User: What surface does this nanobody cover on its target, a YdhG-like domain-containing protein from Rhodobacterales?

Target: MSEGVSSFADTQPMPDLPDDIQTQVKKWPAPAQAHFTALRGIVHEVAQRAEIGGLTETLKWGQPSWLPTRPRIGSTLRCDWHETAPQRLSLYVHCQTTLAETMRTLYPGAFAYEGNRALHLALDAPLPEATIDHCALLTLTYHRKSA

Starting nanobody: QVQLQESGGGLVQAGGSLRLSCAASGNISKIYLTGWYRQAPGKERELVASILYNGVTNYADSVKGRFTISRDNAKNTVYLQMNSLKPEDTAVYYCAASNNRWILNFGRDESEYDYWGQGTQVTVSS

This is the structural model for those sequences.
């Protein structure tokens, strides 16, 4: 995201990034920050469009995380960059869900999948935004029985 | 309840083009998948093309490169542009839609669809 300019794409403004998340993400290289900004925009748009009733943004083990505020709506999506793999940004879903398996079946080439929880994105390529939108939808509504 | 209305069918000579429209109405806020199926006389109904809400598309091999599925969100309408039509494309074309966000087979299975239109006839003459 360009600093100082909101890039909200929907009818409601996206909330300000929590200070602790901003501090953590600013430690990442610029391409990871840019990917994070785009990812965050998609996550908030999905949450609003799916009408999940609120989205909690926090750090979990130093990793930005998104979880529906209301119980029994969805599962947590986490994001991290780590210096041991500097050319990628990683998304994580809960390993006891079927999410990673489902995503691998739907979009086998969109991410480098690792185990039952990790979806890795290359920092030198554009985000696969349509794919991420669907994956975020499934994650944030994982427990919801309605459409 | 979702209602689907196809239009744009008709008679066309081989090599010609048609555009089918599928207009959705009713409780449409959670439609995640729209597809076109066709059924020729004496044949099983088969997938022609599908489009997910996020723009991901799938096509039957027999129509790849000739047909294009697209969506206009403002009009709640999905289109099937059919170019280079052949007599083998003659069929009743059905629009179908799903409110199931999981979409495990990209619309390739009829069981994924919850709502069906009445169909529109396409006839391609030699």
């Amino acid at each position: 995201m360009s600093e100082g300019v909101s890039s909200f794409a929907d009818t409601q403004p996206m909330p300000d990034l929590p200070d602790d998340i901003q501090t953590q993400v600013k430690k990442w290289p610029a391409p990871a920050q840019a990917h994070f900004t785009a990812l965050r925009g998609i996550v908030h748009e999905v949450a609003q469009r799916a009408e999940i009733g609120g989205l909690t943004e926090t750090l979990k083990w130093g990793q930005p995380s998104w979880l529906p505020t209301r119980p029994r709506i969805g599962s947590t999506l986490r994001c991290d960059w780590h210096e041991t793999a500097p050319q990628r940004l990683s998304l994580y879903v809960h390993c006891q869900t079927t999410l990673a398996e489902t995503m691998r079946t739907l979009y086998p080439g969109a991410f480098a999948y690792e185990g039952n929880r990790a979806l890795h994105l290359a920092l030198d390529a554009p985000l696969p935004e349509a794919t991420i939108d669907h994956c975020a939808l499934l994650t944030l509504t994982y427990h919801r029985k309605s459409a | 309840q979702v209602q689907l209305q196809e239009s744009g069918g008709g008679l066309v000579q081989a090599g010609g083009s048609l555009r089918l429209s599928c207009a959705a109405s009713g409780n449409i806020s959670k439609i995640y998948l729209t597809g076109w199926y066709r059924q020729a006389p004496g044949k099983e109904r088969e997938l022609v093309a599908s489009i997910l809400y996020n723009g991901v598309t799938n096509y039957a091999d027999s129509v790849k490169g000739r047909f294009t599925i697209s969506r206009d969100n403002a009009k709640n309408t999905v289109y099937l542009q059919m170019n280079s039509l052949k007599p083998e494309d003659t069929a009743v074309y059905y629009c179908a839609a799903s409110n199931n966000r999981w979409i495990l087979n990209f619309g390739r299975d009829e069981s994924e669809y919850d709502y069906w239109g009445q169909g529109t006839q396409v006839t391609v003459s030699s």

Model: It covers a largely helical patch, including the target's L106, A130, H134, L137, L138 and T141, bordered by loop residues such as E51, Y107 and R144. Numbering runs sequentially along each chain, without an antibody scheme. Every structure and outcome here is a model's prediction, with nothing measured experimentally.

User: What happens with binder substitutions L52F in CDR2, plus R101H and I103N in CDR3?

Model: L52 grazes the target's Y107 and H134, and I103 rests on H134. R101 lies against L137, L138 and T141, hydrogen bonding to H134, T141, R144 and S146. Predicted affinity is about unchanged, so the start remains the running best. F52 packs against H134, H101 keeps only H134 and L137, and N103 has no stable partner. New contacts, including binder W102 against target K145, may offset the losses.

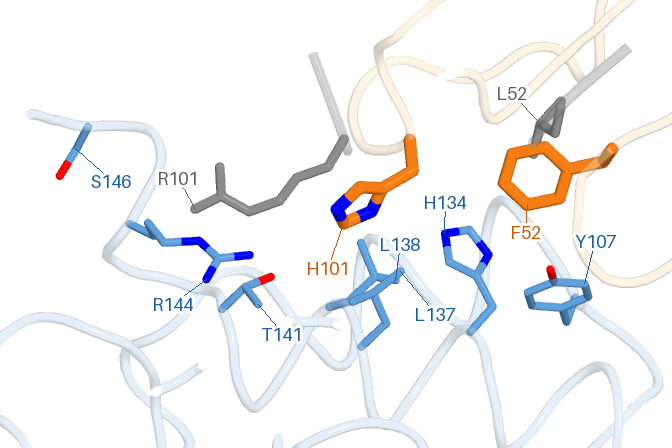
R101H and L52F near target H134, L137 and T141, with old side chains gray, new ones orange and target residues blue. The close-ups each come from a single predicted structure, whose polar contacts are dashed; the text goes by what most predictions agree on, which may be fewer bonds.

User: What about N99K, I103V and F106W, all in CDR3?

Model: The binder's N99 skims target A147, I103 contacts H134, and F106 lies against target L106 and Y107. Computed binding goes up, making this variant the running best. Each new residue keeps the same partners, and binder L52 now packs against H134. A snugger fit is plausible, but no single substitution can take the credit.

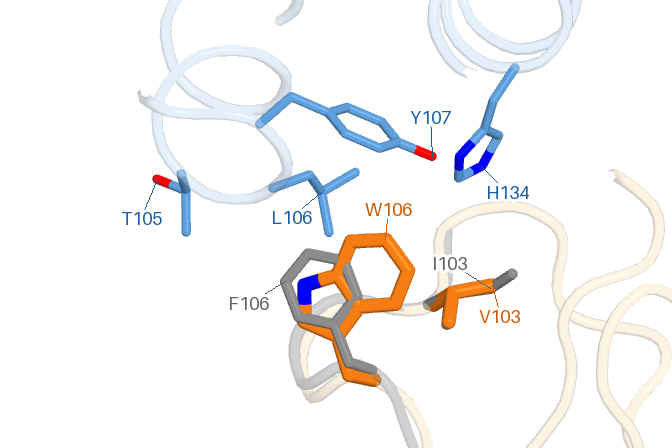
F106W and I103V with target L106, Y107 and H134.

User: And N54H, in CDR2?

Model: N54 sits against target A130 and hydrogen bonds to its backbone. The substitution brings a predicted loss. Histidine contacts A130 and H134 and bonds to Y107, but the A130 backbone bond disappears, as does binder Y53's bond to the D133 backbone. The compact amide probably fits better than a ring.

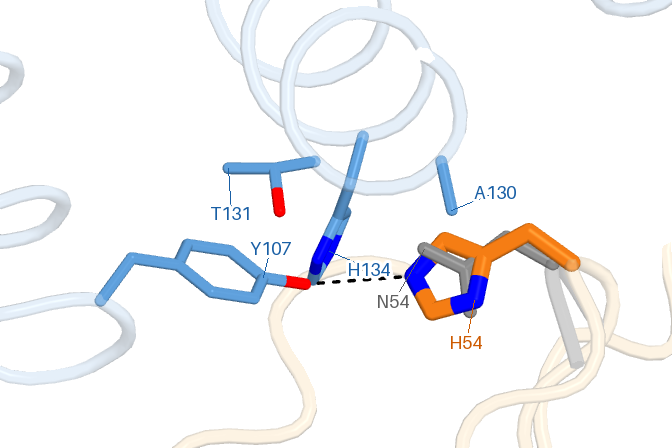
N54H with target Y107, A130 and H134.

User: Suppose N54H comes with Y32F in CDR1 and L104F in CDR3?

Model: Besides N54's hold on target A130, Y32 contacts L137 and A147, while L104 brushes T102 and L106. Predicted affinity decreases sharply. F32 trades A147 for H134, H54 again bonds to Y107, and F104 finds no steady contact. The drop exceeds that from N54H alone, suggesting an added cost from one or both phenylalanines.

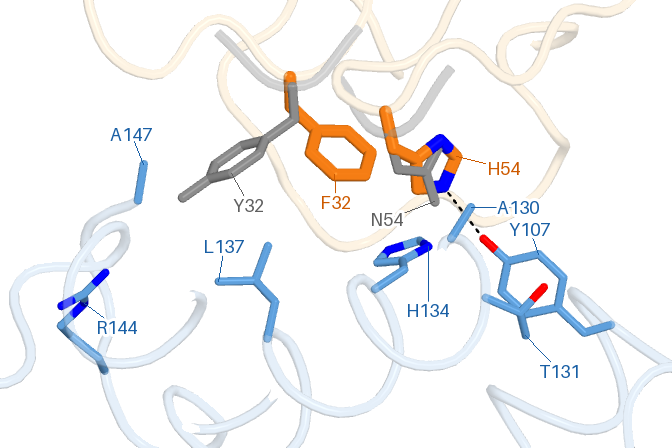
N54H and Y32F with target Y107, A130, H134 and L137.

User: How do L52F, K99L and L104A fare?

Model: In the running best, L52 contacts target H134, K99 skims A147, and L104 grazes T102 and L106. The result is a large predicted loss. F52 keeps H134, but the binder's L99 and A104 have no lasting contacts, and its K30 and Y32 leave A147. That edge may loosen, though the cause cannot be pinned on one substitution.

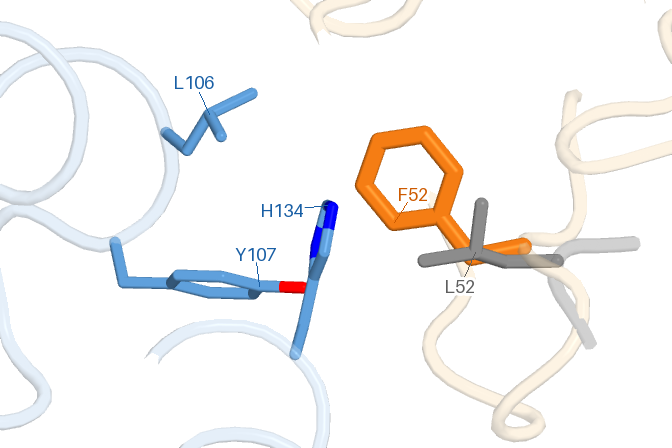
L52F with target L106, Y107 and H134.

User: What of K30P in CDR1, with L52Y and R101Y?

Model: K30 forms a salt bridge with target E51 and touches A147, close to the like-charged R144. L52 meets H134, and R101 reaches across to the R144 and S146 backbone. Computed binding goes down steeply. Y52 adds a hydrogen bond to H134, but P30 loses its partners, and Y101 keeps its packing without those backbone bonds. Losing both the salt bridge and that reach could explain it.

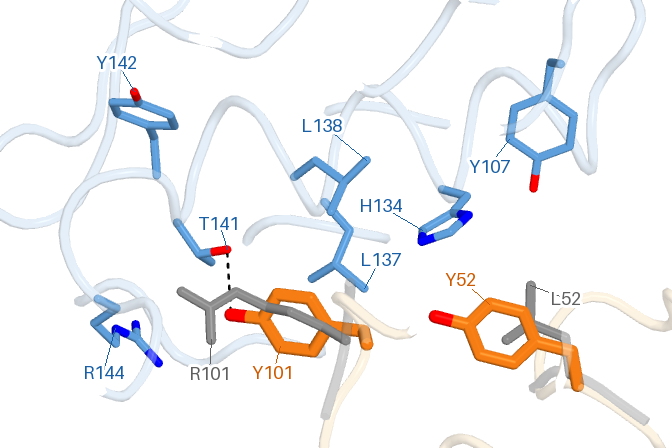
R101Y and L52Y with target H134, L137, T141 and R144.

User: What does W106L do alone?

Model: The binder's W106 lies against target L106 and Y107. Predicted affinity holds about level, and the running best stays. Leucine keeps only the contact with target L106, so a smaller hydrophobic side chain seems sufficient here.

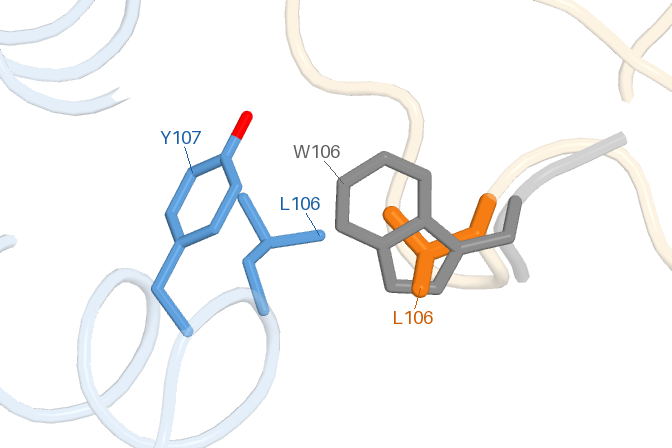
Binder W106L with target L106 and Y107.

User: And R101S?

Model: R101 lays its long side chain over target L137, L138 and T141, and hydrogen bonds to T141 and the backbone of T141, R144 and S146. Predicted affinity is much lower with serine. Only the L137 contact and the main-chain bond to H134 survive. Serine is presumably too short to span this surface, although the earlier H101 variant sheds similar contacts without a net cost, perhaps helped by its other substitutions.

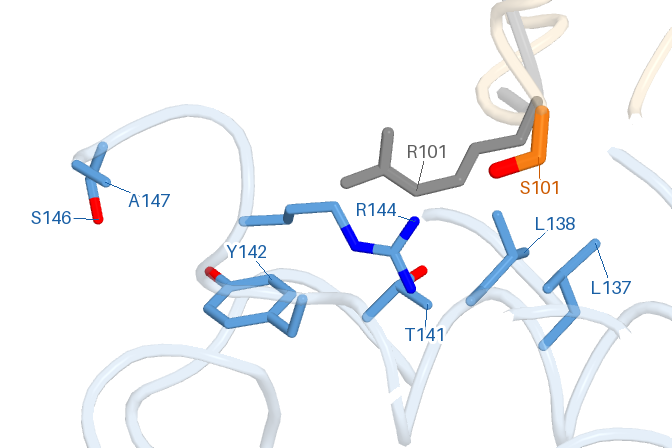
R101S with target L137, L138, T141, R144 and S146.

User: What happens with Y53E, in CDR2?

Model: Y53 packs against target D133, H134 and L137, hydrogen bonding to the first two. Computed binding goes down a long way. The variant has no reliable modelled pose, so its contacts are unknown. Removing the ring and putting a negative charge beside D133 are both likely penalties.

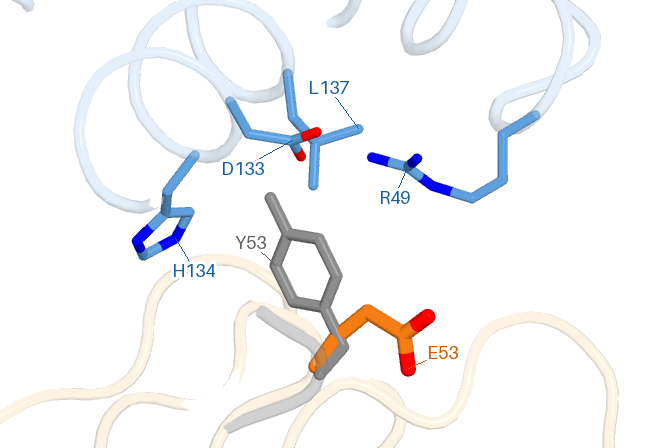
Y53E laid onto the earlier design's pose, with target D133, H134 and L137.

User: How about V56N, also in CDR2?

Model: V56 only just reaches target A130. Predicted affinity decreases. Asparagine brushes Y107 instead, and binder K30 loses A147. A polar amide with no hydrogen bond to the target may suit this spot poorly, though such light contacts explain little.

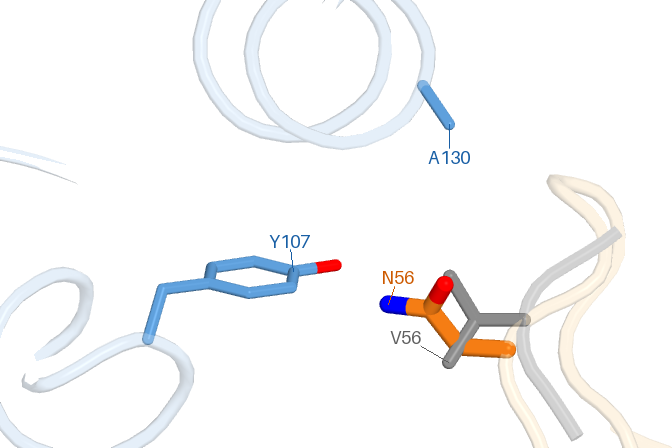
V56N with target Y107 and A130.

User: What about K30W, Y32S and L104I together?

Model: K30 pairs with target E51, Y32 contacts L137 and A147, and L104 grazes T102 and L106. This variant shows a heavy predicted loss. The pose shifts: W30 rests on A50 with no salt bridge, S32 has no stable contact, and I104 remains peripheral. Binder R101 also loses its bond to S146. Weaker CDR1 anchoring is a possible cause, but the effects are not separated.

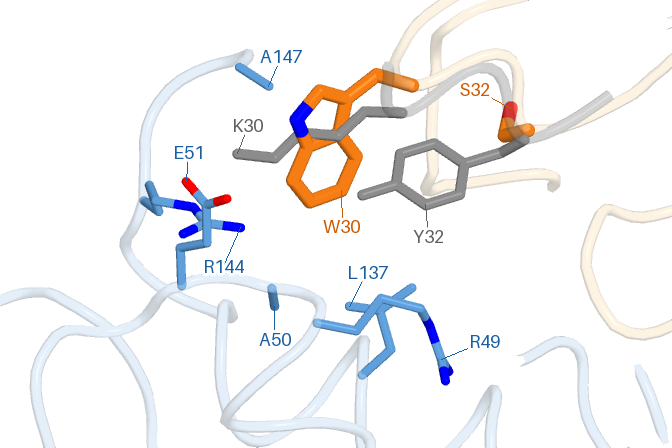
K30W and Y32S with target A50, E51, L137 and A147.

User: And V56F?

Model: The valine makes only glancing contact with target A130. Phenylalanine gives a predicted gain, and this variant becomes the running best. Its ring packs against both Y107 and A130. It probably covers nonpolar surface that valine and asparagine hardly reach.

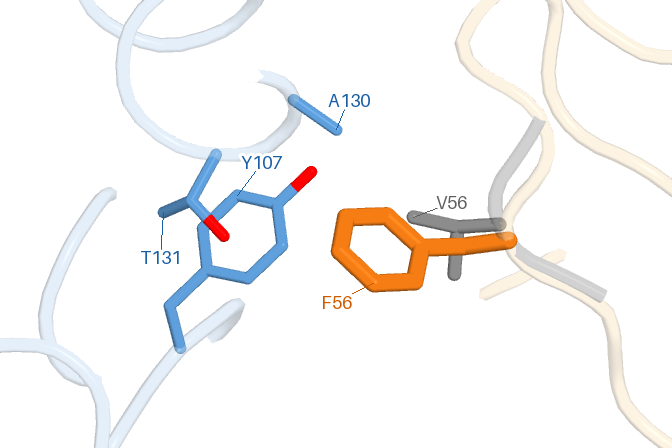
V56F with target Y107, A130 and T131.

User: What does Y32W do?

Model: In the running best, Y32 contacts target L137. Computed binding scarcely moves, so the substitution is not carried forward. Tryptophan keeps L137 and adds R49, which binder Y53 now touches too. There seems to be room for a larger ring, but no reward for it.

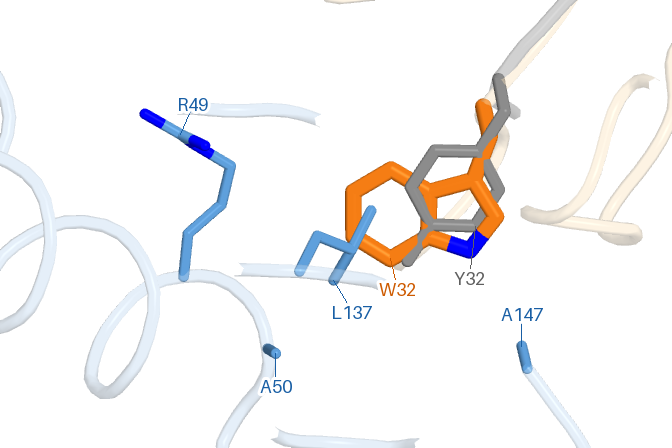
Y32W with target R49 and L137.

User: What about R101F?

Model: R101 combines packing over target L137, L138 and T141 with hydrogen bonds to T141, R144 and S146. Predicted affinity is lower. Phenylalanine preserves the packing and the main-chain bond to H134, but cannot make the side-chain bonds. The loss is milder than with serine, suggesting that nonpolar bulk does part of arginine's job.

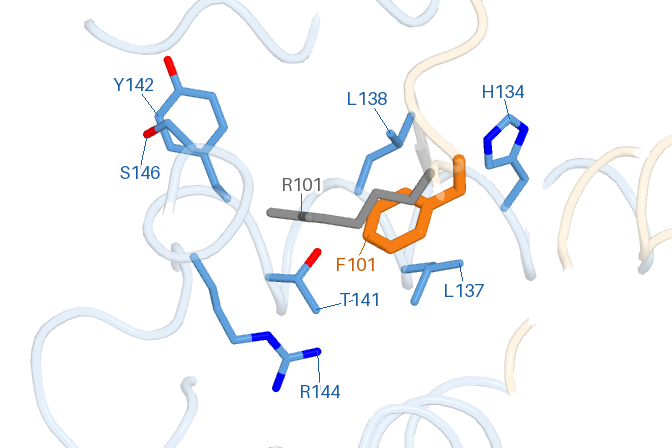
R101F with target L137, L138, T141, R144 and S146.

User: And R101Q?

Model: The arginine again spans the target from L137 to the S146 backbone. Computed binding goes down markedly. Glutamine retains bonds to H134, T141 and R144, but loses the S146 bond and the packing against T141. Arginine's length and charge may both matter, though the contacts alone do not explain so large a drop.

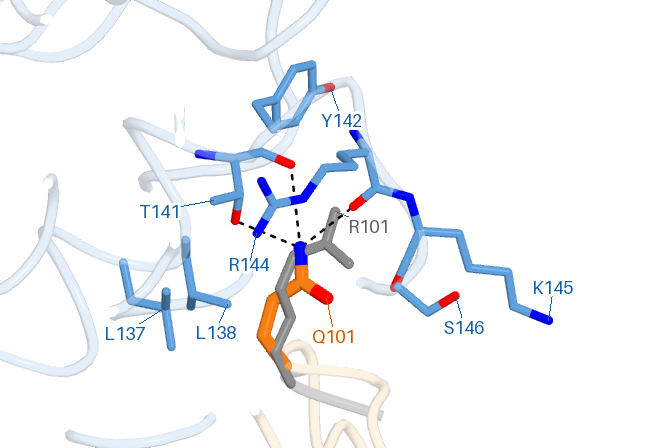
R101Q with target L137, L138, T141, R144 and S146.

User: Which design is best overall?

Model: The variant carrying V56F, N99K, I103V and F106W. Its predicted affinity is higher than the start's, and its interface is modelled with confidence.

Final nanobody: QVQLQESGGGLVQAGGSLRLSCAASGNISKIYLTGWYRQAPGKERELVASILYNGFTNYADSVKGRFTISRDNAKNTVYLQMNSLKPEDTAVYYCAASKNRWVLNWGRDESEYDYWGQGTQVTVSS

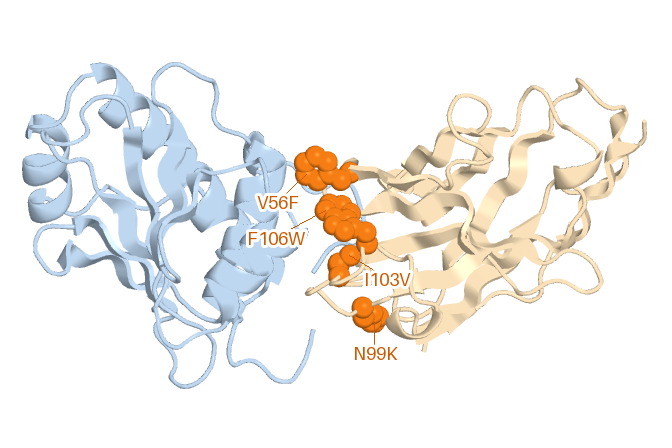
The final complex, with the target pale blue, the binder pale orange and the side chains that differ from the start as orange spheres.

User: What does this target want from a binder?

Model: The predictions favor tyrosine at binder position 53, against target D133, H134 and L137, and arginine at 101, combining packing with backbone hydrogen bonds. They also favor asparagine at 54 for the A130 backbone and phenylalanine at 56 to cover Y107 and A130. Position 32 accepts tyrosine or tryptophan, and 106 accepts tryptophan or leucine.

Binder W102 packs against target L99, T102, L138 and Y142, but is never varied. The binder's K30, paired with E51, and its L104 look worth keeping, though they change only in combinations. The predictions argue against glutamate at 53, histidine at 54, asparagine at 56, and serine, glutamine or phenylalanine at 101.